The target is a CheW-like domain-containing protein from Candidatus Cloacimonadota.

Target sequence: MEKMPKRDEEKKENRFLVFILQSKRFGIELTKIREITKPLPFARLPGAHHYVQGLGNLRGEIIPILSLRKRLNIEGEEKNQQLIIIISKDISYGLLVDKIDGIYQVKEKTSKAINSFFSKGVETSFLSGVAEIKGKDTILIDSDKLIEINE

Starting minibinder sequence: MRLTELRRFMRAVRRNIKRQVRFARRMLDEGASEAETRRRAKEKFGDEMVAAVIVSLWELEKQQQQ

All structures and binding effects described here are computed predictions, not laboratory measurements.

Our first mutant changes the binder's glutamate 5 to methionine and leucine 6 to tryptophan, and is predicted to weaken binding. In helix 1, Glu5 only grazes the target, while Leu6 rests against target Pro64, Leu66 and Ile147. Tryptophan may be too bulky for that patch, but the mutant cannot be placed reliably. We keep the starting design as the parent sequence.

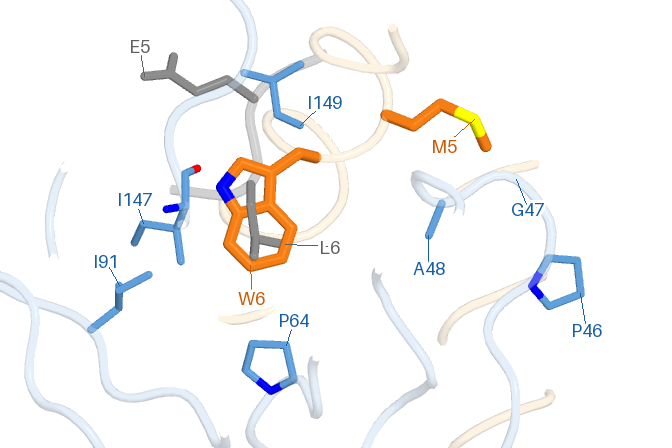
Leucine 6 to tryptophan and glutamate 5 to methionine, overlaid on the parent's pose, with old side chains gray, new ones orange, and target residues including Pro64 and Ile147 blue. Here and below, any dashes link polar atoms that lie close in one sampled model; the discussion ignores those that don't recur across predictions.

Changing glutamine 64 to glutamate, in helix 3, is predicted to improve binding. Either side chain just brushes target Asn57, so the contacts don't explain the gain. Glu64 joins the parent sequence.

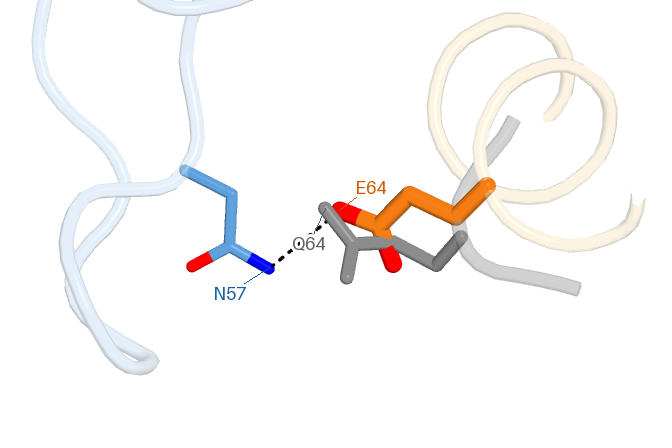
Glutamine 64 to glutamate, beside target Asn57.

With leucine 57 to lysine and leucine 60 to phenylalanine, predicted affinity is much lower. In helix 3, Leu57 meets target Ile62, and Leu60 covers target Phe42, Ala43, Leu55 and Gly56. A charge or a larger ring could disrupt this mostly nonpolar fit, though we have no trustworthy mutant structure to check. Neither is kept.

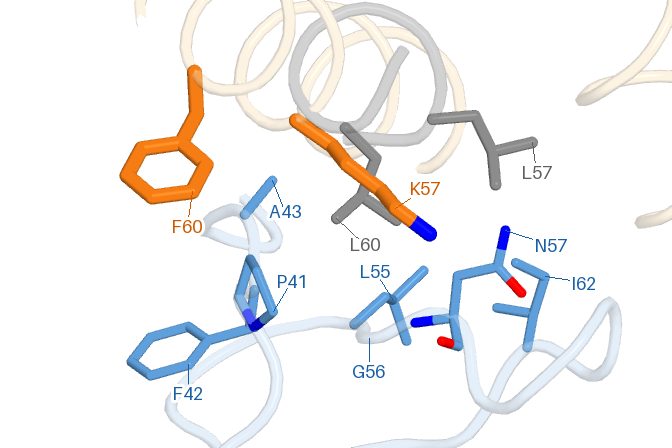
Leucine 57 to lysine and leucine 60 to phenylalanine, overlaid on the parent's pose near target Phe42, Leu55 and Ile62.

Next, arginine 14 to leucine with valine 53 to isoleucine is predicted to impair binding severely. Leucine cannot make Arg14's hydrogen bond to the backbone of target Asp90, and binder Val53 only skims target Leu45 and Leu55. The mutant's placement is uncertain, leaving the cause open, and the parent sequence stands.

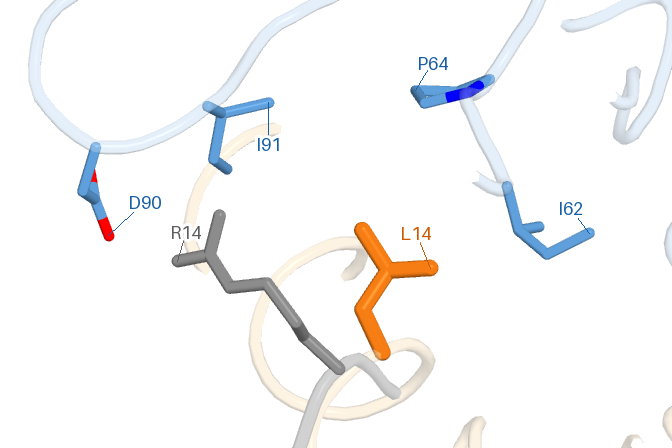
Arginine 14 to leucine, near target Asp90 and Ile91.

Isoleucine 17 to glutamine with lysine 62 to arginine is predicted to strengthen binding. In helix 1, Gln17 still lies against target Ile62, and its amide adds hydrogen bonds to the target backbone at Gly60 and Ile62. These plausibly outweigh binder Leu60's lost contact with target Leu55. Binder position 62 makes no lasting contact either way, although its effect isn't isolated. We carry both forward.

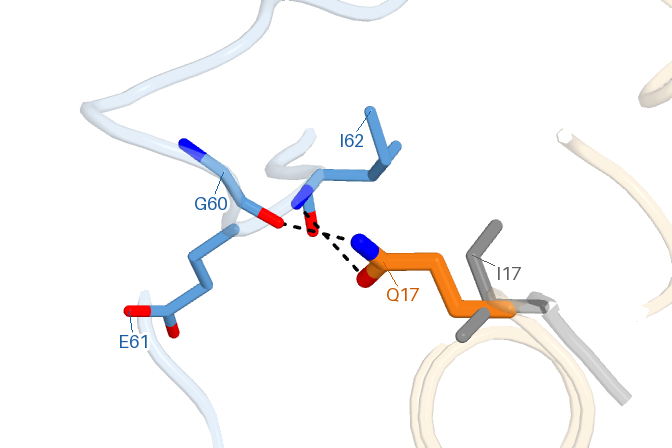
Isoleucine 17 to glutamine, beside target Gly60, Glu61 and Ile62.

With leucine 3 to glutamate and glutamine 17 to isoleucine, the modelled interface deteriorates sharply. Binder position 3 trades packing against target Ala48 for a faint touch on Ile149, position 17 loses its hydrogen bonds, and binder Ser56 loses contact with target Leu45. Any of these could contribute, and the pair is dropped.

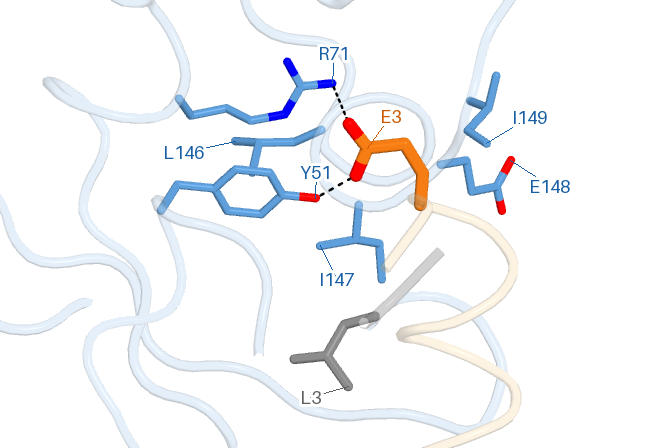
Leucine 3 to glutamate, with the old binder overlaid on the new pose, near target Tyr51, Glu148 and Ile149.

Pairing leucine 3 to glutamate with arginine 62 to lysine is predicted to be harmful. Binder Glu3 now leans on target Ile149, and binder position 62 remains unengaged. The penalty is smaller with Gln17 present, and two losses with Glu3 suggest that leucine suits this site better than an acid. The parent sequence stays.

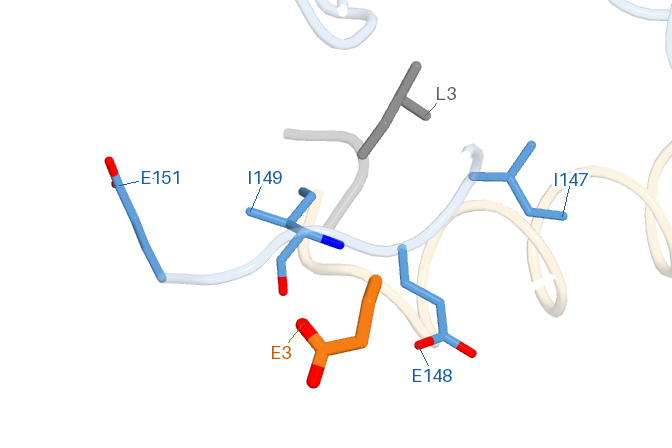
Leucine 3 to glutamate, with the old binder overlaid on the new pose, near target Glu148, Ile149 and Glu151.

Arginine 7 to glutamine, on its own, is predicted to weaken binding. Despite the nearby positive charge of target Lys89, Arg7 hydrogen-bonds to the backbone and side chain of target Ser88 and lies against Ile91. The shorter glutamine touches target Ile147 instead, and binder Met10 and Gln63 also lose contacts. Arginine's reach and hydrogen bonding seem valuable, and it stays.

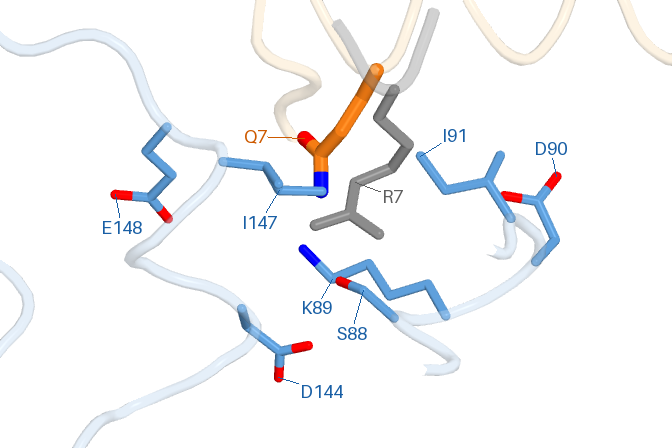
Arginine 7 to glutamine, near target Ser88, Lys89 and Ile147.

With arginine 7 to phenylalanine and serine 56 to asparagine, predicted affinity is far lower. Phenylalanine cannot supply the bonds to target Ser88. In helix 3, the small Ser56 bonds to the target backbone at Ala43 and Arg44, tucked against Leu45 and Leu55, where asparagine may not fit. No dependable pose emerges, and we keep neither.

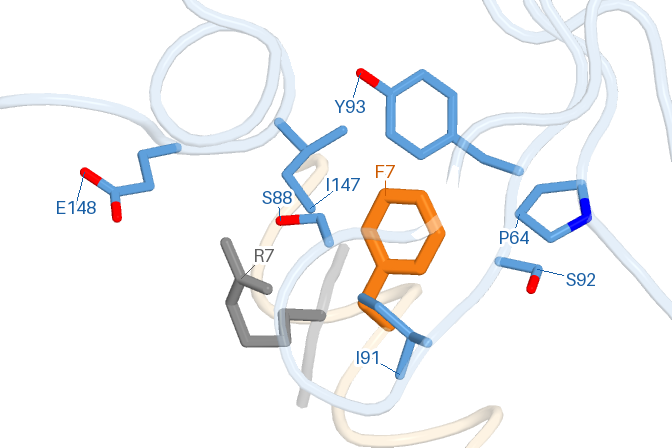
Arginine 7 to phenylalanine, near target Ser88, Ile91 and Ile147.

Reverting glutamine 17 to isoleucine and glutamate 64 to glutamine is predicted to impair binding. The hydrogen bonds to target Gly60 and Ile62 disappear, while binder position 64 still grazes target Asn57. Since Glu64 helped on its own, both reversions may contribute. Neither is adopted.

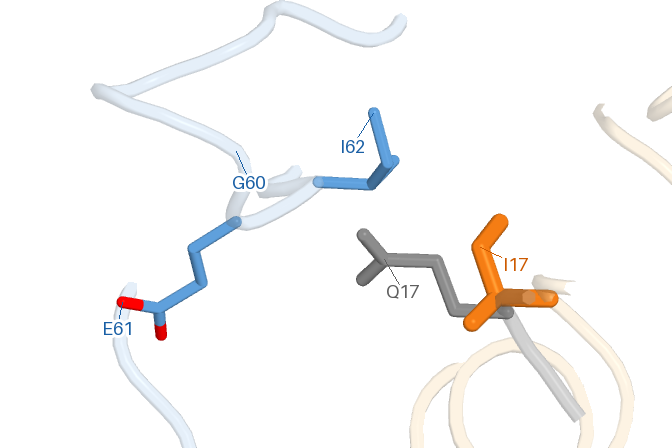
Glutamine 17 to isoleucine, beside target Gly60, Glu61 and Ile62.

With threonine 4 to serine and phenylalanine 9 to leucine, both in helix 1, the modelled interface improves. Ser4 brushes target Glu151 as well as Ile149, Leu9 touches target Leu45 more lightly than phenylalanine did, and binder Met10 gains contact with target Ile62. Perhaps smaller side chains let the helix settle differently. Both enter the parent sequence.

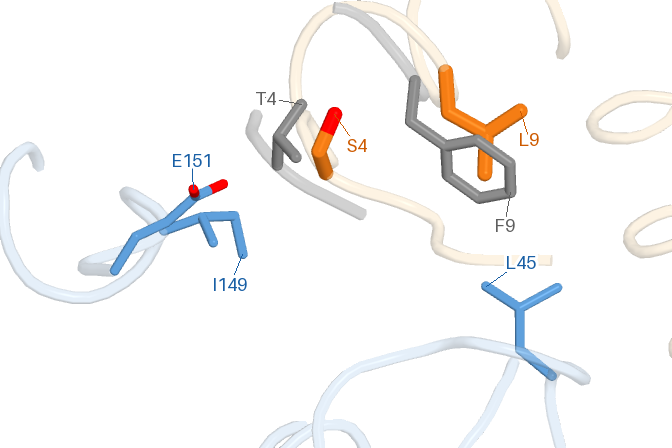
Threonine 4 to serine and phenylalanine 9 to leucine, with target Leu45, Ile149 and Glu151.

Arginine 14 to histidine with glutamine 63 to arginine is predicted to weaken binding greatly. His14 gives up the backbone hydrogen bond and salt bridge that Arg14 now makes with target Asp90, and binder Met10 loses target Ile62. Binder Arg63 preserves glutamine's bond to the backbone of target Phe42. A preserved contact need not mean a harmless replacement, so we can't assign blame. Both are discarded.

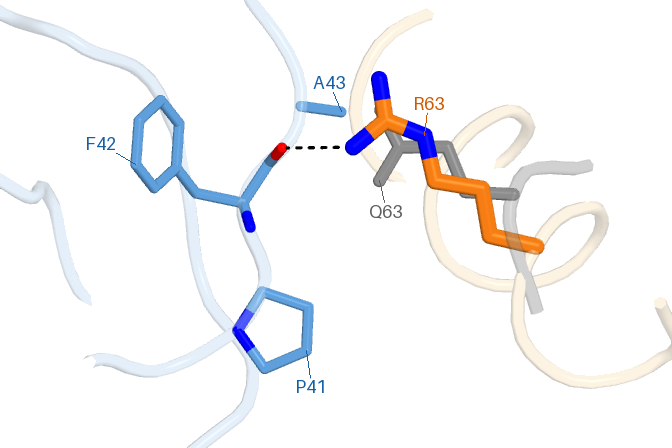
Glutamine 63 to arginine, beside target Pro41, Phe42 and Ala43.

Valine 21 to glutamate with valine 53 to isoleucine is predicted to be helpful. Glu21 only skims target Asn57 and Ile62, and Ile53, like valine, skims target Leu45 and Leu55. Elsewhere, binder Leu6 and Leu9 gain packing against target Ile147 and Leu45 respectively, while Met10 loses target Leu55 and Gln17 its bond to target Ile62. The benefit may be indirect. We carry both forward.

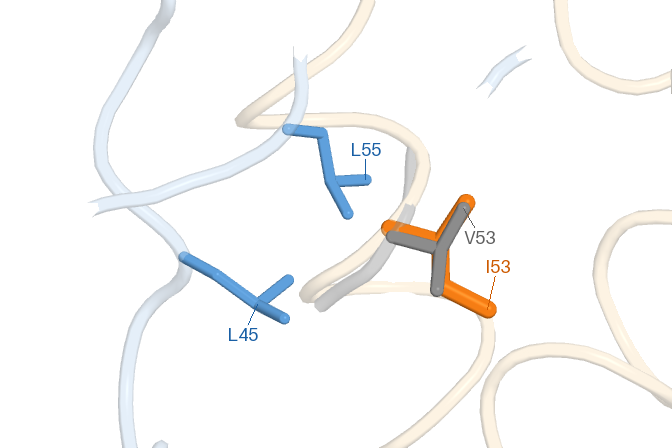
Valine 53 to isoleucine, near target Leu45 and Leu55.

For glutamine 17 to histidine with glutamate 34 to methionine, predicted affinity is much lower. His17 still meets target Ile62 but loses the bond to Gly60. In helix 2, Met34 forfeits a salt bridge with target Arg44, and elsewhere binder Arg7 stops packing against target Lys89. Either polar loss could matter, and the parent sequence is unchanged.

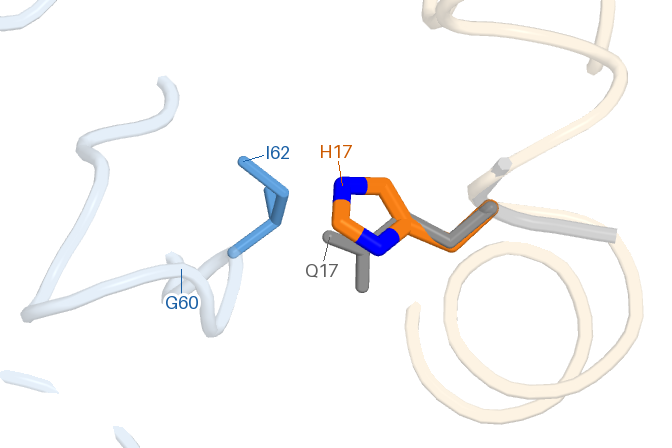
Glutamine 17 to histidine, beside target Gly60 and Ile62.

Glutamine 17 to asparagine with arginine 38 to lysine is predicted to be very harmful. Asparagine offers the same amide on a chain one carbon shorter, and apparently cannot reach target Gly60 or Ile62. Binder position 38 loses a light touch on target Pro46, and Arg7 loses packing with target Lys89 and a salt bridge with Asp90. We keep neither replacement.

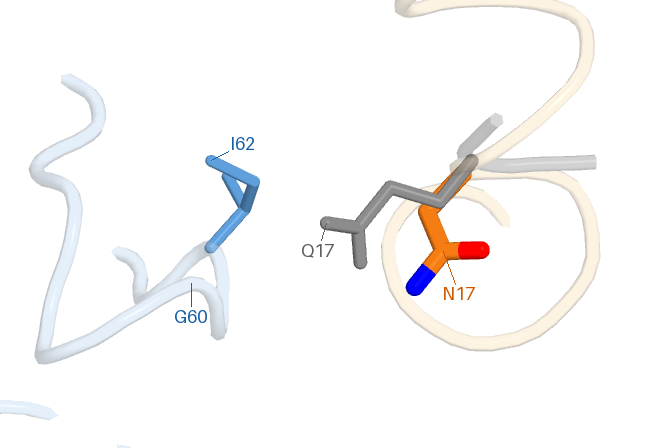
Glutamine 17 to asparagine, with target Gly60 and Ile62.

With glutamine 17 to glutamate and glutamine 63 to methionine, the modelled interface deteriorates substantially. Glutamate has glutamine's length but lacks its hydrogen-bond donor, and the bond to target Gly60 goes. Binder Met63 exchanges a backbone bond for packing against target Pro41 and Phe42. Binder Leu60 regains target Leu55, while Arg7 loses packing with target Lys89. The added nonpolar contact seems poor compensation, and the mutant is dropped.

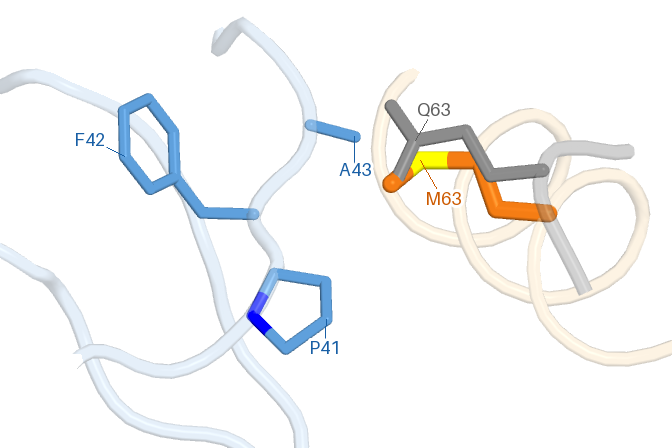
Glutamine 63 to methionine, beside target Pro41, Phe42 and Ala43.

Valine 55 to leucine with glutamine 63 to tyrosine is predicted to impair binding strongly. Binder position 55 rests on target Pro46 either way, while Tyr63 lies against target Pro41 without bonding to Phe42. That lost bond is one possible cause, and leucine's extra bulk another. The parent sequence stands.

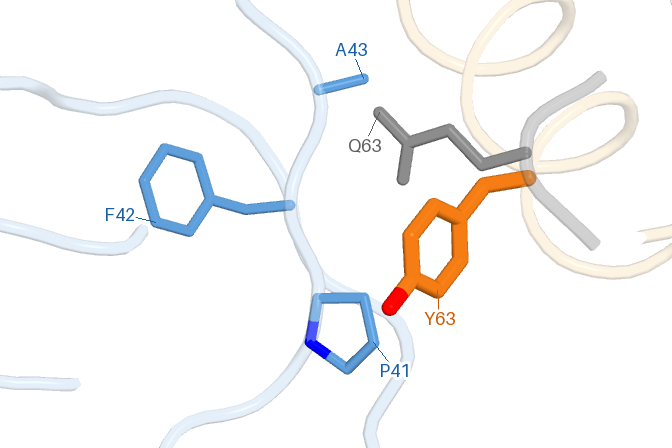
Glutamine 63 to tyrosine, beside target Pro41, Phe42 and Ala43.

Arginine 14 to histidine with glutamine 20 to phenylalanine is predicted to improve binding. His14 again loses the links to target Asp90, and binder position 20 makes no persistent contact before or after, so the contacts offer no explanation. Arg14 appears dispensable here, which casts some suspicion on Arg63 in the earlier pairing. Both replacements join the parent sequence.

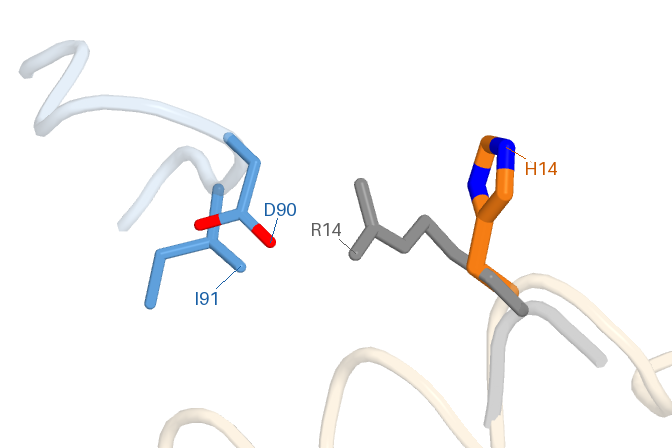
Arginine 14 to histidine, near target Asp90 and Ile91.

With methionine 10 to isoleucine and glutamine 63 to arginine, predicted affinity is lower. The branched Ile10 keeps target Pro64 and Ile91 but trades Ile62 and Ile63 for Tyr93 and Ile147. Binder Arg63 keeps the bond to target Phe42 and adds packing against Ala43. Amid other gains and losses, binder Arg7's salt bridge to target Asp90 breaks. Either replacement could be responsible, and neither is kept.

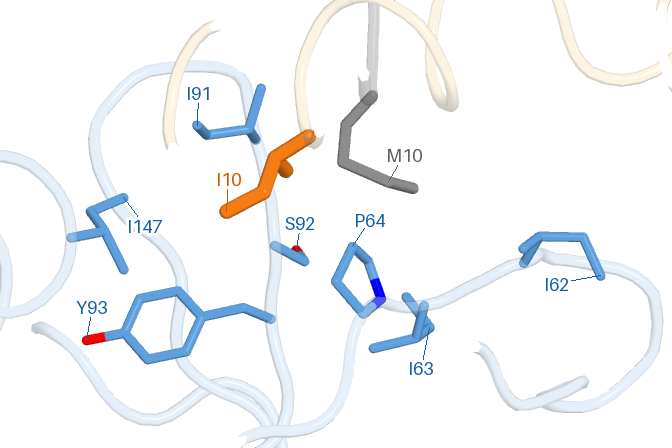
Methionine 10 to isoleucine, among target Ile62, Pro64, Ile91 and Tyr93.

The best design overall therefore carries Ser4, Leu9, His14, Gln17, Phe20, Glu21, Ile53, Arg62 and Glu64. It is predicted to bind far better than the starting design, and its interface is modelled with confidence.

Final sequence: MRLSELRRLMRAVHRNQKRFERFARRMLDEGASEAETRRRAKEKFGDEMVAAIIVSLWELERQEQQ

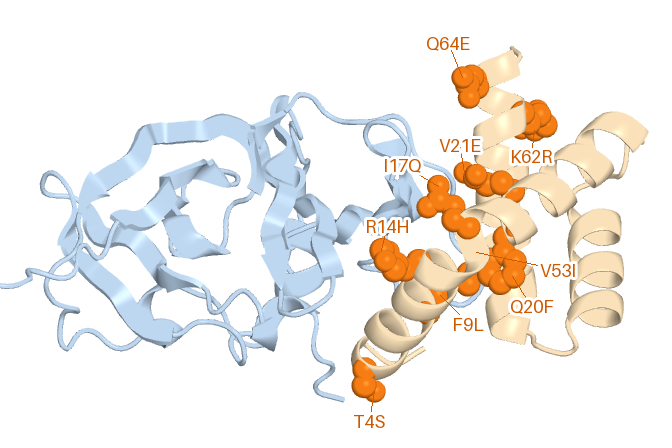
The final complex, with the target pale blue, the binder pale orange, and side chains that differ from the start as orange spheres.

So what does this target want? The predictions favor a nonpolar face built from binder helices 1 and 3. In helix 1, Leu3 sits by target Tyr51 and Ile147, Leu6 on Pro64, Leu9 on Leu45, and the flexible Met10 across Ile62, Ile63, Pro64 and Ile91. Binder Val13 and Leu57 share target Ile62, binder Ala52 and Val55 cover target Pro46, and binder Leu60 lies against target Phe42 and Leu55.

Around that face, they favor polar side chains that reach the target's backbone: arginine at 7 for target Ser88, glutamine at 17 for Gly60, serine at 56 for Ala43 and Arg44, and glutamine at 63 for Phe42. Salt bridges join binder Arg7 and Arg11 to target Asp90, and binder Glu34 to target Arg44.

They argue against replacing binder Arg7, Gln17 or Gln63, against glutamate at 3 or lysine at 57, and against large rings at 6 or 60. Apart from Arg7, these cautions rest on paired replacements, and they are firmest at positions 17 and 63, where different side chains repeatedly accompany weaker predicted binding.